A nanobody against a bacterial cupin protein, one round of substitutions at a time

The target is an (S)-ureidoglycine aminohydrolase cupin domain-containing protein from Paraburkholderia atlantica, and the sequence shown may be one domain of it: MKVQQIKQSIALQGLEDWSTAGLARTPEIRVSEPGIYRRSVRQSEVMHFLSGRGRFTPDGEDAIHFTGGDTLFFEAHTEGTWEVEETMRKVYVIF
The binder is a nanobody, a single antibody domain of 113 residues, and it began as: QVQLQESGGGLVQPGGSLRLSCAASGTISKLNDMGWYRQAPGKERELVASINRNGSKEYAESVEGRFTISRDNVKNTLYLQMNSLKPEDTAMYYCRDQRTNSWGQGTQVTVSS

A model of the two together, with the target as the first chain:
Amino acid sequence: MKVQQIKQSIALQGLEDWSTAGLARTPEIRVSEPGIYRRSVRQSEVMHFLSGRGRFTPDGEDAIHFTGGDTLFFEAHTEGTWEVEETMRKVYVIF
Amino acid sequence: QVQLQESGGGLVQPGGSLRLSCAASGTISKLNDMGWYRQAPGKERELVASINRNGSKEYAESVEGRFTISRDNVKNTLYLQMNSLKPEDTAMYYCRDQRTNSWGQGTQVTVSS
Repeated sequence: MKVQQIKQSIALQGLEDWSTAGLARTPEIRVSEPGIYRRSVRQSEVMHFLSGRGRFTPDGEDAIHFTGGDTLFFEAHTEGTWEVEETMRKVYVIF
Repeated sequence: QVQLQESGGGLVQPGGSLRLSCAASGTISKLNDMGWYRQAPGKERELVASINRNGSKEYAESVEGRFTISRDNVKNTLYLQMNSLKPEDTAMYYCRDQRTNSWGQGTQVTVSS
């Protein structure tokens, strides 16, 4: 299993559209508009969705549906397809 | 803070190739989260390809297998190799630093028979 959905026990809630008003570190946020995207993962990642909706289908596996609040773990060398239905805003951590 | 300048666009026949470059300058020392976007007349700007800090890549399905994103952090330059170009690839192409939400001014790619 190359991609796992990590249930909500990870406390990444509260990451929003931060202003960097000069006082706090800004988390890295990626924004992807609706569409179909091929993804090639080089190193393992934990990805937390701040908002959005869609699915990720690892090659040869069943689709994993996501919405805001969900967290996905990607193994290194995962290949798959994003199908983004609503603009996704996400933050990630690389291992 | 980051200044981005694209180059390498032009007129090319269907089936041809172009290599776009995006030179970064200013205070940035690395190209960690970068993307190429394109906008055709009358359409919204769309993501074409992206590369993140660890080298993971994403491509719009319409360009997968034909376009390759890469970067050279010594030269602070992002690249887009575009092969097997089609008329539907005609657009203004922009490079973007996704972390700072900085955009270049764009370079025109026109694919015409």

Residues in both chains are numbered sequentially along the sequences shown, not by an antibody scheme. The structures are computed models, and changes in binding were judged by a structure prediction model's confidence in the interface, never at the bench.

The modelled site is mostly target β-strand, with a loop at Arg42 and Gln43. It is rich in charge: Arg30, Arg38, Arg39 and Lys90 are positive, Glu28 and Glu45 negative, and Tyr37, Tyr92 and Ile94 add aromatic and greasy surface. The binder meets it mainly through CDR2. There, the backbones of binder Lys57 and Tyr59 pair with those of target Ser40 and Arg38, while Glu58 forms salt bridges with Arg30, Arg39 and Lys90. Ser50 hydrogen-bonds to Arg30, and Arg53 pairs with Glu28. From CDR1, Asp33 hydrogen-bonds to Tyr92 but lies close to the like-charged Glu28. In each round, substitutions were made on the best design so far, the parent.

Round 1. Bearing the Tyr59→His substitution, in CDR2, the binder was predicted to bind the target more strongly, and it became the parent. Tyr59 had paired backbone to backbone with target Arg38, and His59 kept that pairing. The contacts therefore don't explain the gain.

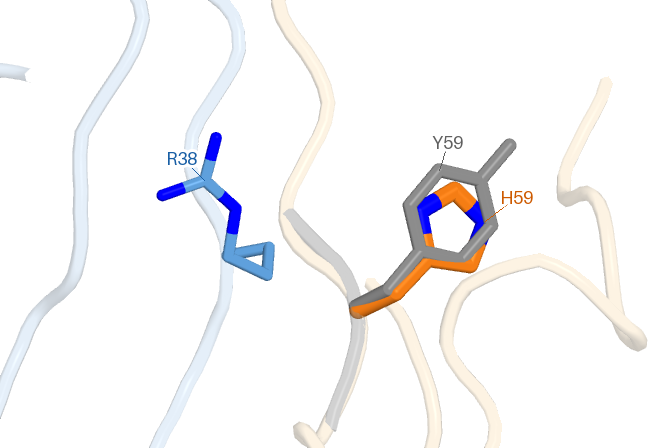
Tyr59→His beside target Arg38, with the old side chain in gray, the new one in orange and the target's residues in blue. Throughout, dashed lines are the polar contacts of just the one model drawn; a bond that most other predictions lack is treated as absent in the text.

Round 2. With Asp33→Ser, Asn54→Asp and Glu58→Tyr in place, predicted binding fell steeply, and the parent was kept. In the parent, Asp33 and Glu58 made salt bridges with target Arg30 and Arg39 respectively, and Asn54 lay against Gln43 and Ile94. The model found no reliable placement for the variant. Losing two acids that face arginines may have contributed, but the three changes can't be separated.

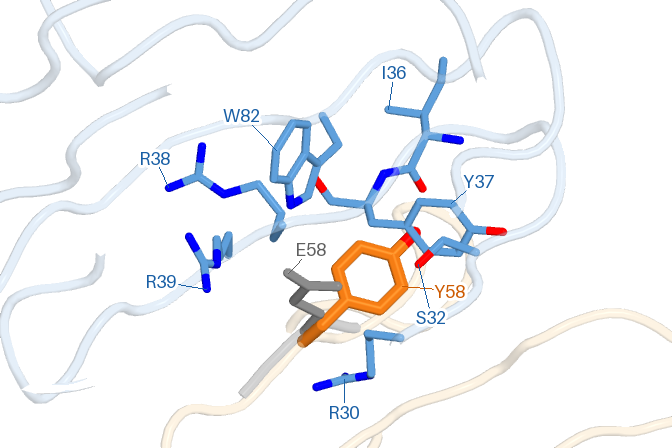
Glu58→Tyr, laid onto the parent's pose, near target Arg30, Arg39 and Trp82.

Round 3. Asp33→Trp, in CDR1, seemed in the model to help binding, and it was carried forward. Asp33 had a salt bridge with target Arg30 and a hydrogen bond to Tyr92, with Glu28's like charge nearby. Trp33 kept the bond to Tyr92 and packed against both Arg30 and Tyr92, while neighboring Asn32 gained a hydrogen bond to Glu28. The broad aromatic surface may have made up for the lost salt bridge.

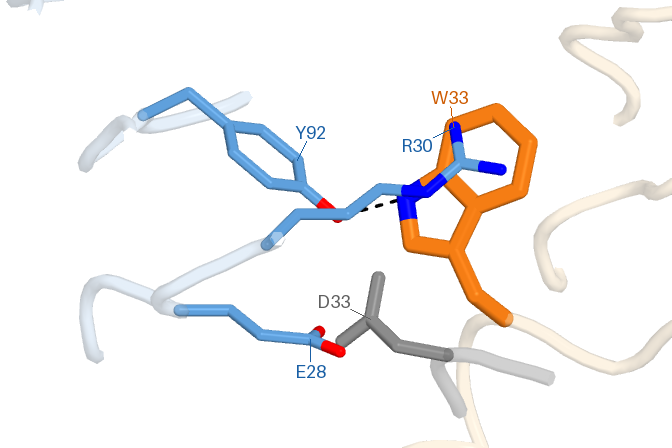
Asp33→Trp with target Glu28, Arg30 and Tyr92.

Round 4. Bearing the Glu58→Arg substitution, the binder was predicted to bind the target far less strongly, so the parent stood. Glu58, in the middle of CDR2, had salt bridges with target Arg30 and Arg39 and a hydrogen bond to Trp82. Arg58 reverses the charge, and the model could not place the variant with confidence. Repulsion between arginines is the likely reason.

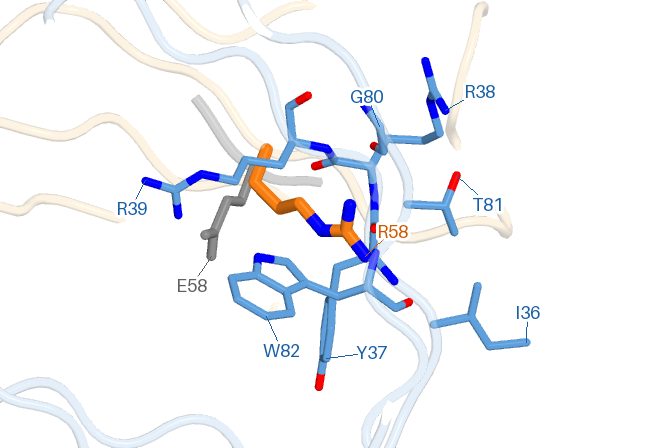
Glu58→Arg, laid onto the parent's pose, near target Arg38, Arg39 and Trp82.

Round 5. With Glu58→Trp in place, predicted binding dropped sharply, and the parent was again retained. The same salt bridges to target Arg30 and Arg39 were at stake. Trp58 is large and aromatic but carries no charge to answer the arginines, which probably matters here. Once more, no dependable pose emerged.

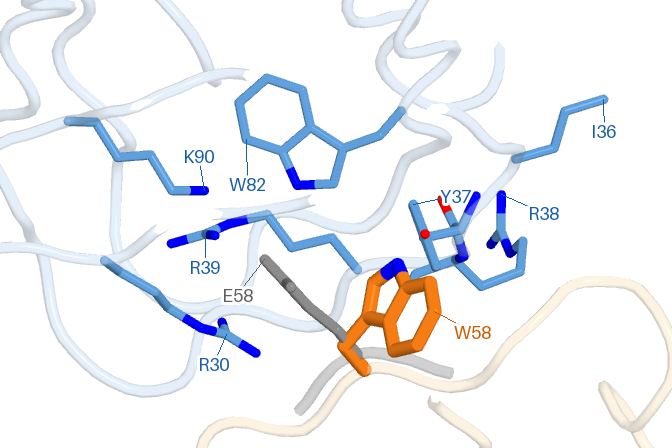
Glu58→Trp, laid onto the parent's pose, near target Arg30, Arg39, Trp82 and Lys90.

Round 6. Asn54→Ser, toward the tip of CDR2, seemed by prediction to help binding, and Ser54 entered the parent. Asn54 had hydrogen-bonded to target Gln43 and, through its backbone, to Arg42. Ser54 kept only the packing against Gln43. Fewer contacts alongside a better prediction is a puzzle the contacts don't solve, though a smaller side chain may suit this spot.

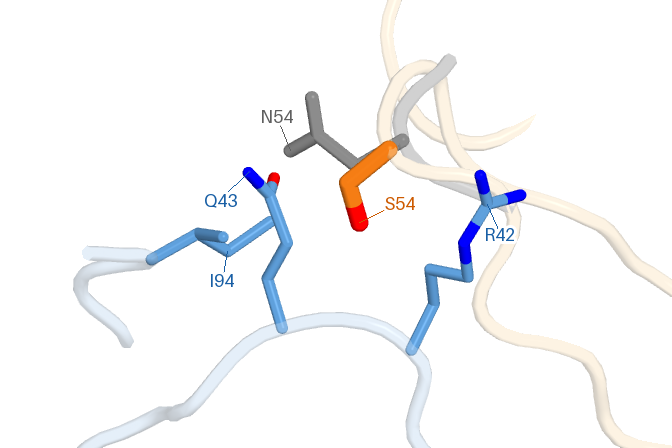
Asn54→Ser with target Arg42, Gln43 and Ile94.

Round 7. Bearing the Ser50→Pro, Ser54→Val and Gly55→Arg substitutions, the binder was predicted to bind the target much less strongly, and the parent remained. Ser50 had hydrogen-bonded to target Arg30, Ser54 had rested on Gln43, and Gly55 had only grazed Arg42. The variant had no trustworthy pose. Pro50 cannot offer the side-chain hydrogen bond that Ser50 made, which may be part of the trouble, but the round doesn't isolate any one change.

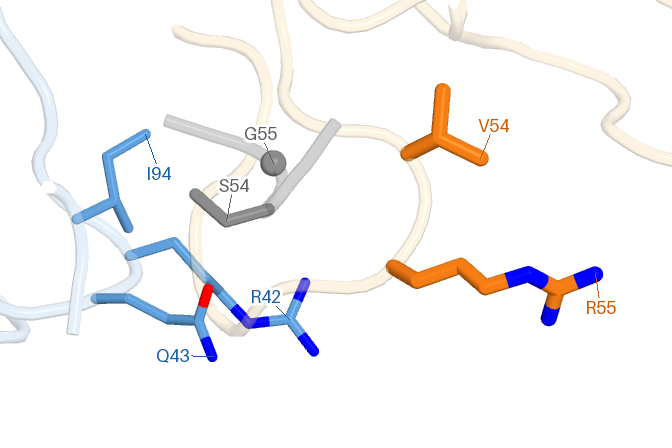
Ser54→Val and Gly55→Arg, laid onto the parent's pose, near target Arg42, Gln43 and Ile94.

Round 8. With Ser54→Gly in place, predicted binding stayed about level, and the parent was left unchanged. Ser54's packing against target Gln43 shrank to a light touch on Arg42 and Gln43. That contact was probably worth little, since removing the side chain cost almost nothing.

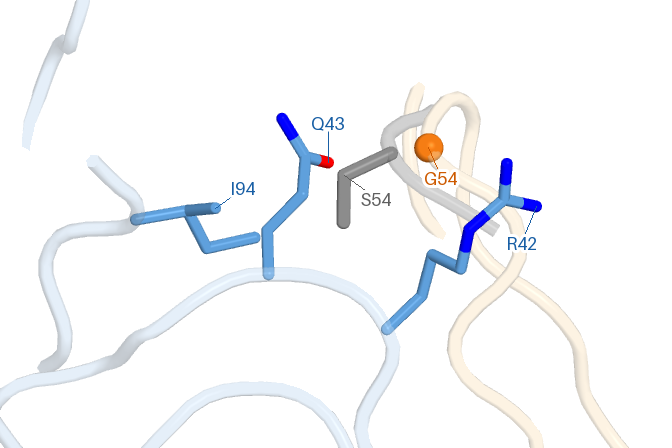
Ser54→Gly with target Arg42, Gln43 and Ile94.

Round 9. Ser50→His, Ser54→Asn and Gly55→Ser together seemed in the model to hurt binding badly, and the parent was kept. Yet His50 still hydrogen-bonded to target Arg30, and Asn54 regained a hydrogen bond to Gln43. What disappeared was a pair of hydrogen bonds to Tyr92, from Asn32 and Trp33. Those losses hardly account for so large a fall, and the three changes remain tangled.

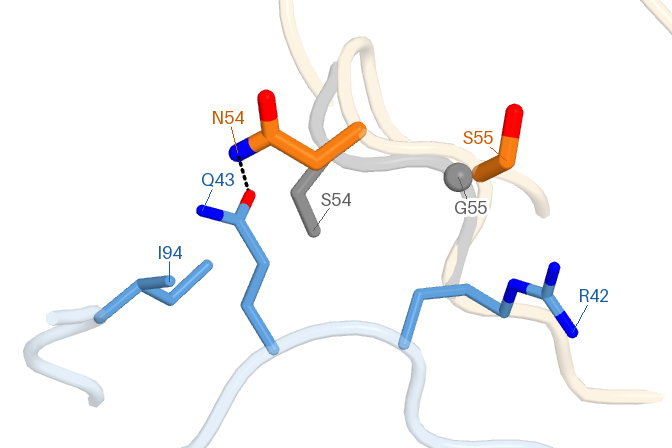
Ser54→Asn and Gly55→Ser with target Arg42, Gln43 and Ile94.

Round 10. Bearing the Lys57→Leu substitution, in CDR2, the binder was predicted to bind the target less strongly, so Lys57 stayed in the parent. The backbone pairing with target Ser40 survived, and Leu57 also packed against that serine. A greasy side chain probably gains little beside a small polar one.

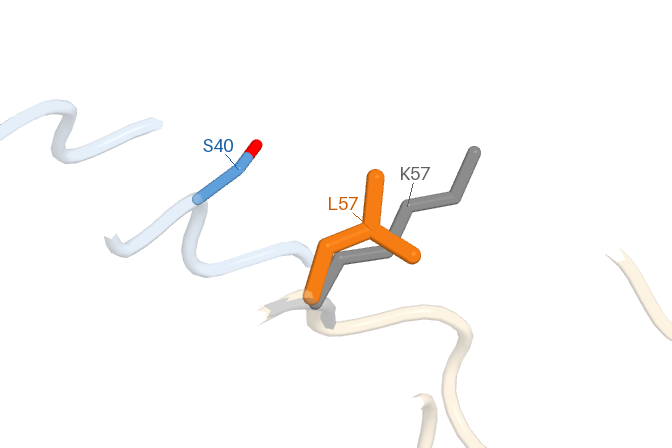
Lys57→Leu beside target Ser40.

Round 11. With Ser54→Gly, Ser56→Asn and Arg99→Lys in place, predicted binding rose, and all three entered the parent. Asn56, in CDR2, kept its packing on target Val41, and its side chain now hydrogen-bonded to the backbones of both Arg42 and Gln43, where Ser56 had reached only Arg42's. Lys99, in CDR3, touched Glu28 as lightly as Arg99 had. Gly54 had been about neutral alone, so the extra hydrogen bond from Asn56 may have helped, but its share was not isolated from that of Lys99.

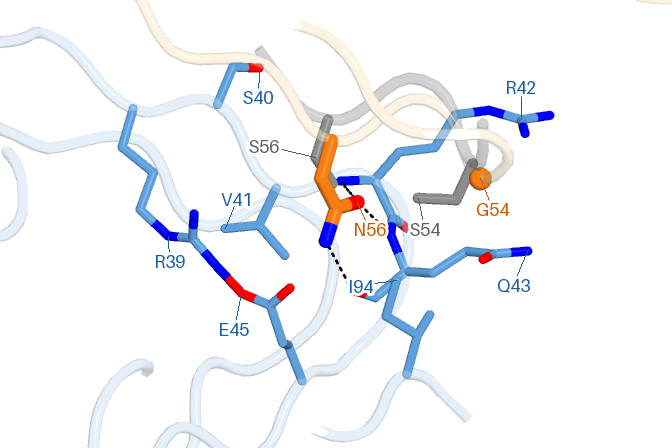
Ser54→Gly and Ser56→Asn with target Val41, Arg42, Gln43 and Glu45.

Round 12. His59→Trp seemed, by prediction, not to matter for binding, and the parent kept His59. The pose nevertheless shifted: the backbone pairing moved from target Arg38 to Val31, and Trp59 packed against Val31 and Glu33. Glu58 also gained a salt bridge with Lys90. The new contacts may simply have offset those given up.

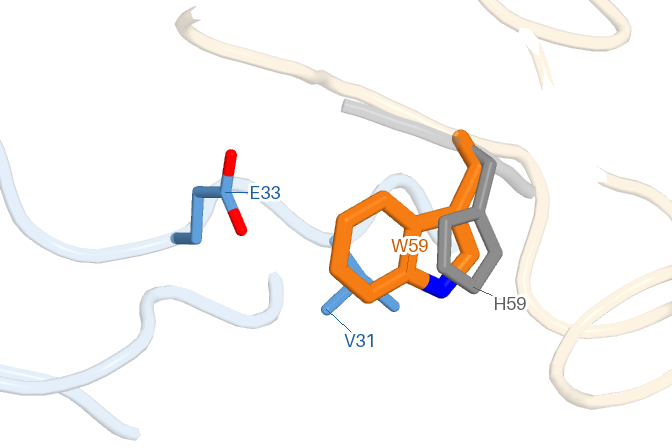
His59→Trp near target Val31 and Glu33, with the old binder laid onto the new pose.

Round 13. Bearing the Trp33→His, Asn52→Met and Gln98→Glu substitutions, the binder was predicted to bind the target far less strongly, and the parent was unchanged. Trp33 had packed on target Arg30 and Tyr92, and Gln98, in CDR3, had hydrogen-bonded to Glu28 and Arg30. In a different pose, neither His33 nor Glu98 held a steady contact, while Met52 packed on Tyr37. Glu98 would bring a negative charge toward Glu28, a possible factor, though no single change can be blamed.

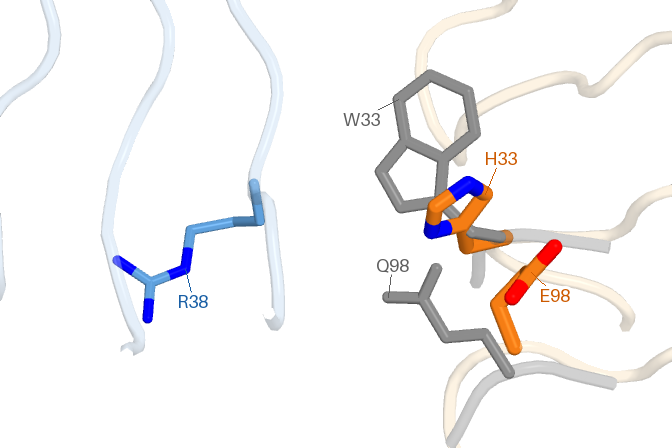
Trp33→His and Gln98→Glu near target Arg38, with the old binder laid onto the new pose.

Round 14. With Glu58→Met in place, predicted binding fell heavily, and the parent kept its glutamate. The salt bridges to target Arg30 and Arg39 vanished, as did the hydrogen bond to Trp82. The binder took up a different pose, with Met58 against Ile36 and Glu83. An uncharged side chain probably cannot satisfy the arginines.

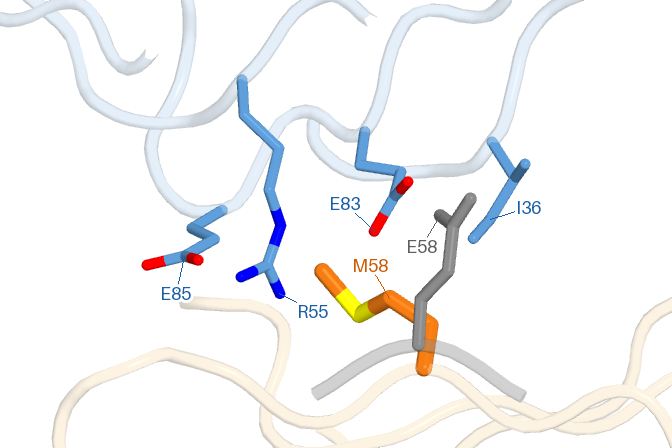
Glu58→Met near target Ile36, Arg55, Glu83 and Glu85, with the old binder laid onto the new pose.

Round 15. Lys99→Tyr, in CDR3, seemed in the model not to matter for binding, and the parent kept Lys99. Lys99 had only brushed target Glu28, and Tyr99 did little more, skimming Thr26 and Glu28. Position 99 probably lies too far to the edge for its side chain to count for much.

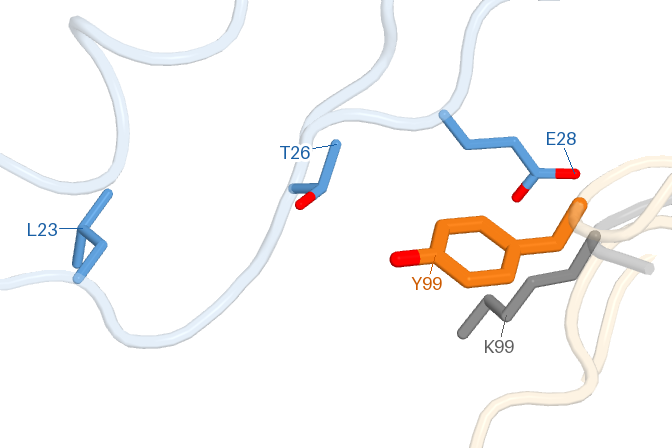
Lys99→Tyr with target Leu23, Thr26 and Glu28.

Round 16. Bearing the Ser50→Tyr substitution, at the start of CDR2, the binder was predicted to bind the target much less strongly, and the parent stood. Ser50 had hydrogen-bonded to target Arg30. With Tyr50 the model gave no pose worth trusting. The far larger side chain probably doesn't fit where serine did.

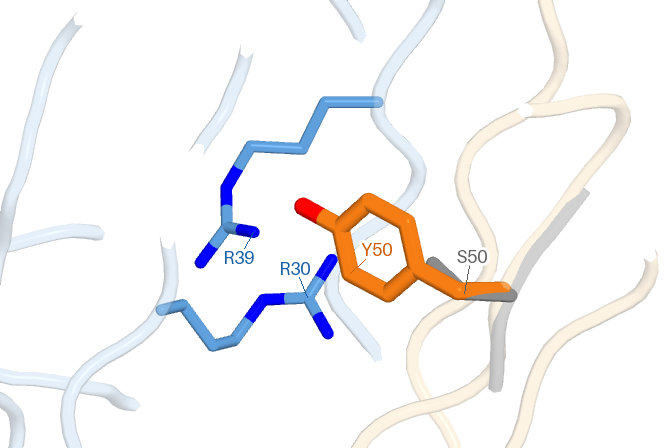
Ser50→Tyr, laid onto the parent's pose, near target Arg30 and Arg39.

Round 17. With Trp33→Asp in place, which restored the starting residue, predicted binding rose, and the change was accepted. Trp33's packing on target Arg30 and Tyr92 gave way to a salt bridge with Arg30, and the hydrogen bond to Tyr92 remained. Elsewhere, Asn52 gained a hydrogen bond to Glu45 and Arg53 a salt bridge with Glu28. Opposite charge suits Arg30, but Trp33 had also been an improvement when it came in. The preference seems to depend on the rest of the binder, and the contacts don't show why it reversed.

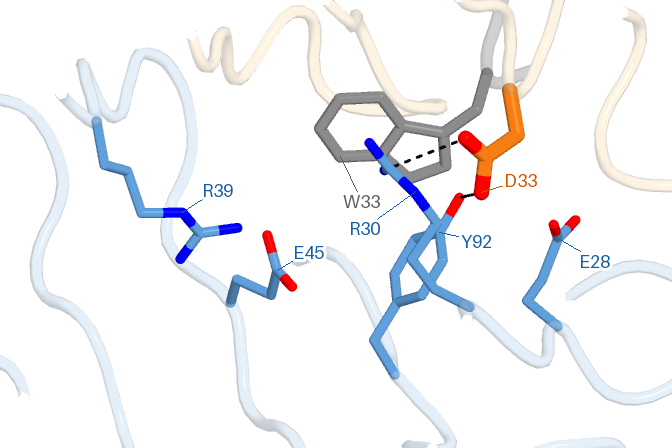
Trp33→Asp with target Glu28, Arg30, Glu45 and Tyr92.

The last parent is the best design overall, with a predicted interface far better than the starting one. It differs from the start by His59, Gly54, Asn56 and Lys99: QVQLQESGGGLVQPGGSLRLSCAASGTISKLNDMGWYRQAPGKERELVASINRGGNKEHAESVEGRFTISRDNVKNTLYLQMNSLKPEDTAMYYCRDQKTNSWGQGTQVTVSS

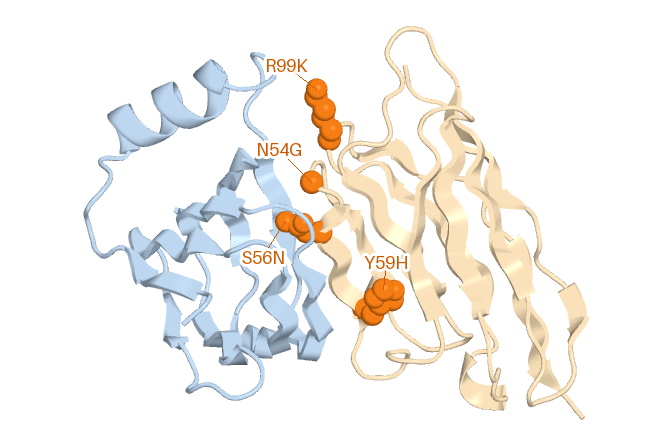
The whole final complex, with the target in pale blue, the binder in pale orange and the side chains that differ from the start as orange spheres.

What does this target want from a binder? The predictions favor, above all, an acid at binder position 58, facing target Arg30 and Arg39. Arginine, tryptophan and methionine each brought a large predicted loss there on their own, and tyrosine did so in company. Position 50 favors a small polar residue that can reach Arg30: tyrosine failed alone, and proline and histidine sat in combinations that fell.

At position 33, both aspartate and tryptophan can serve, depending on the rest of the binder. Serine and histidine appeared there only in failed combinations, so their own effects are unknown. Position 54 favors something small, serine or glycine, over asparagine. Asparagine at 56 is promising for its reach to the loop backbone, though it was never tested alone. Lysine is preferred to leucine at 57, and histidine to tyrosine at 59, where tryptophan was tolerated with a shifted pose. Position 99 is permissive.

The predictions advise against placing positive or uncharged side chains opposite the arginines at 58, or bulk at 50. Changes at 52, 55 and 98 were tried only within losing combinations, so caution there is sensible but unproven.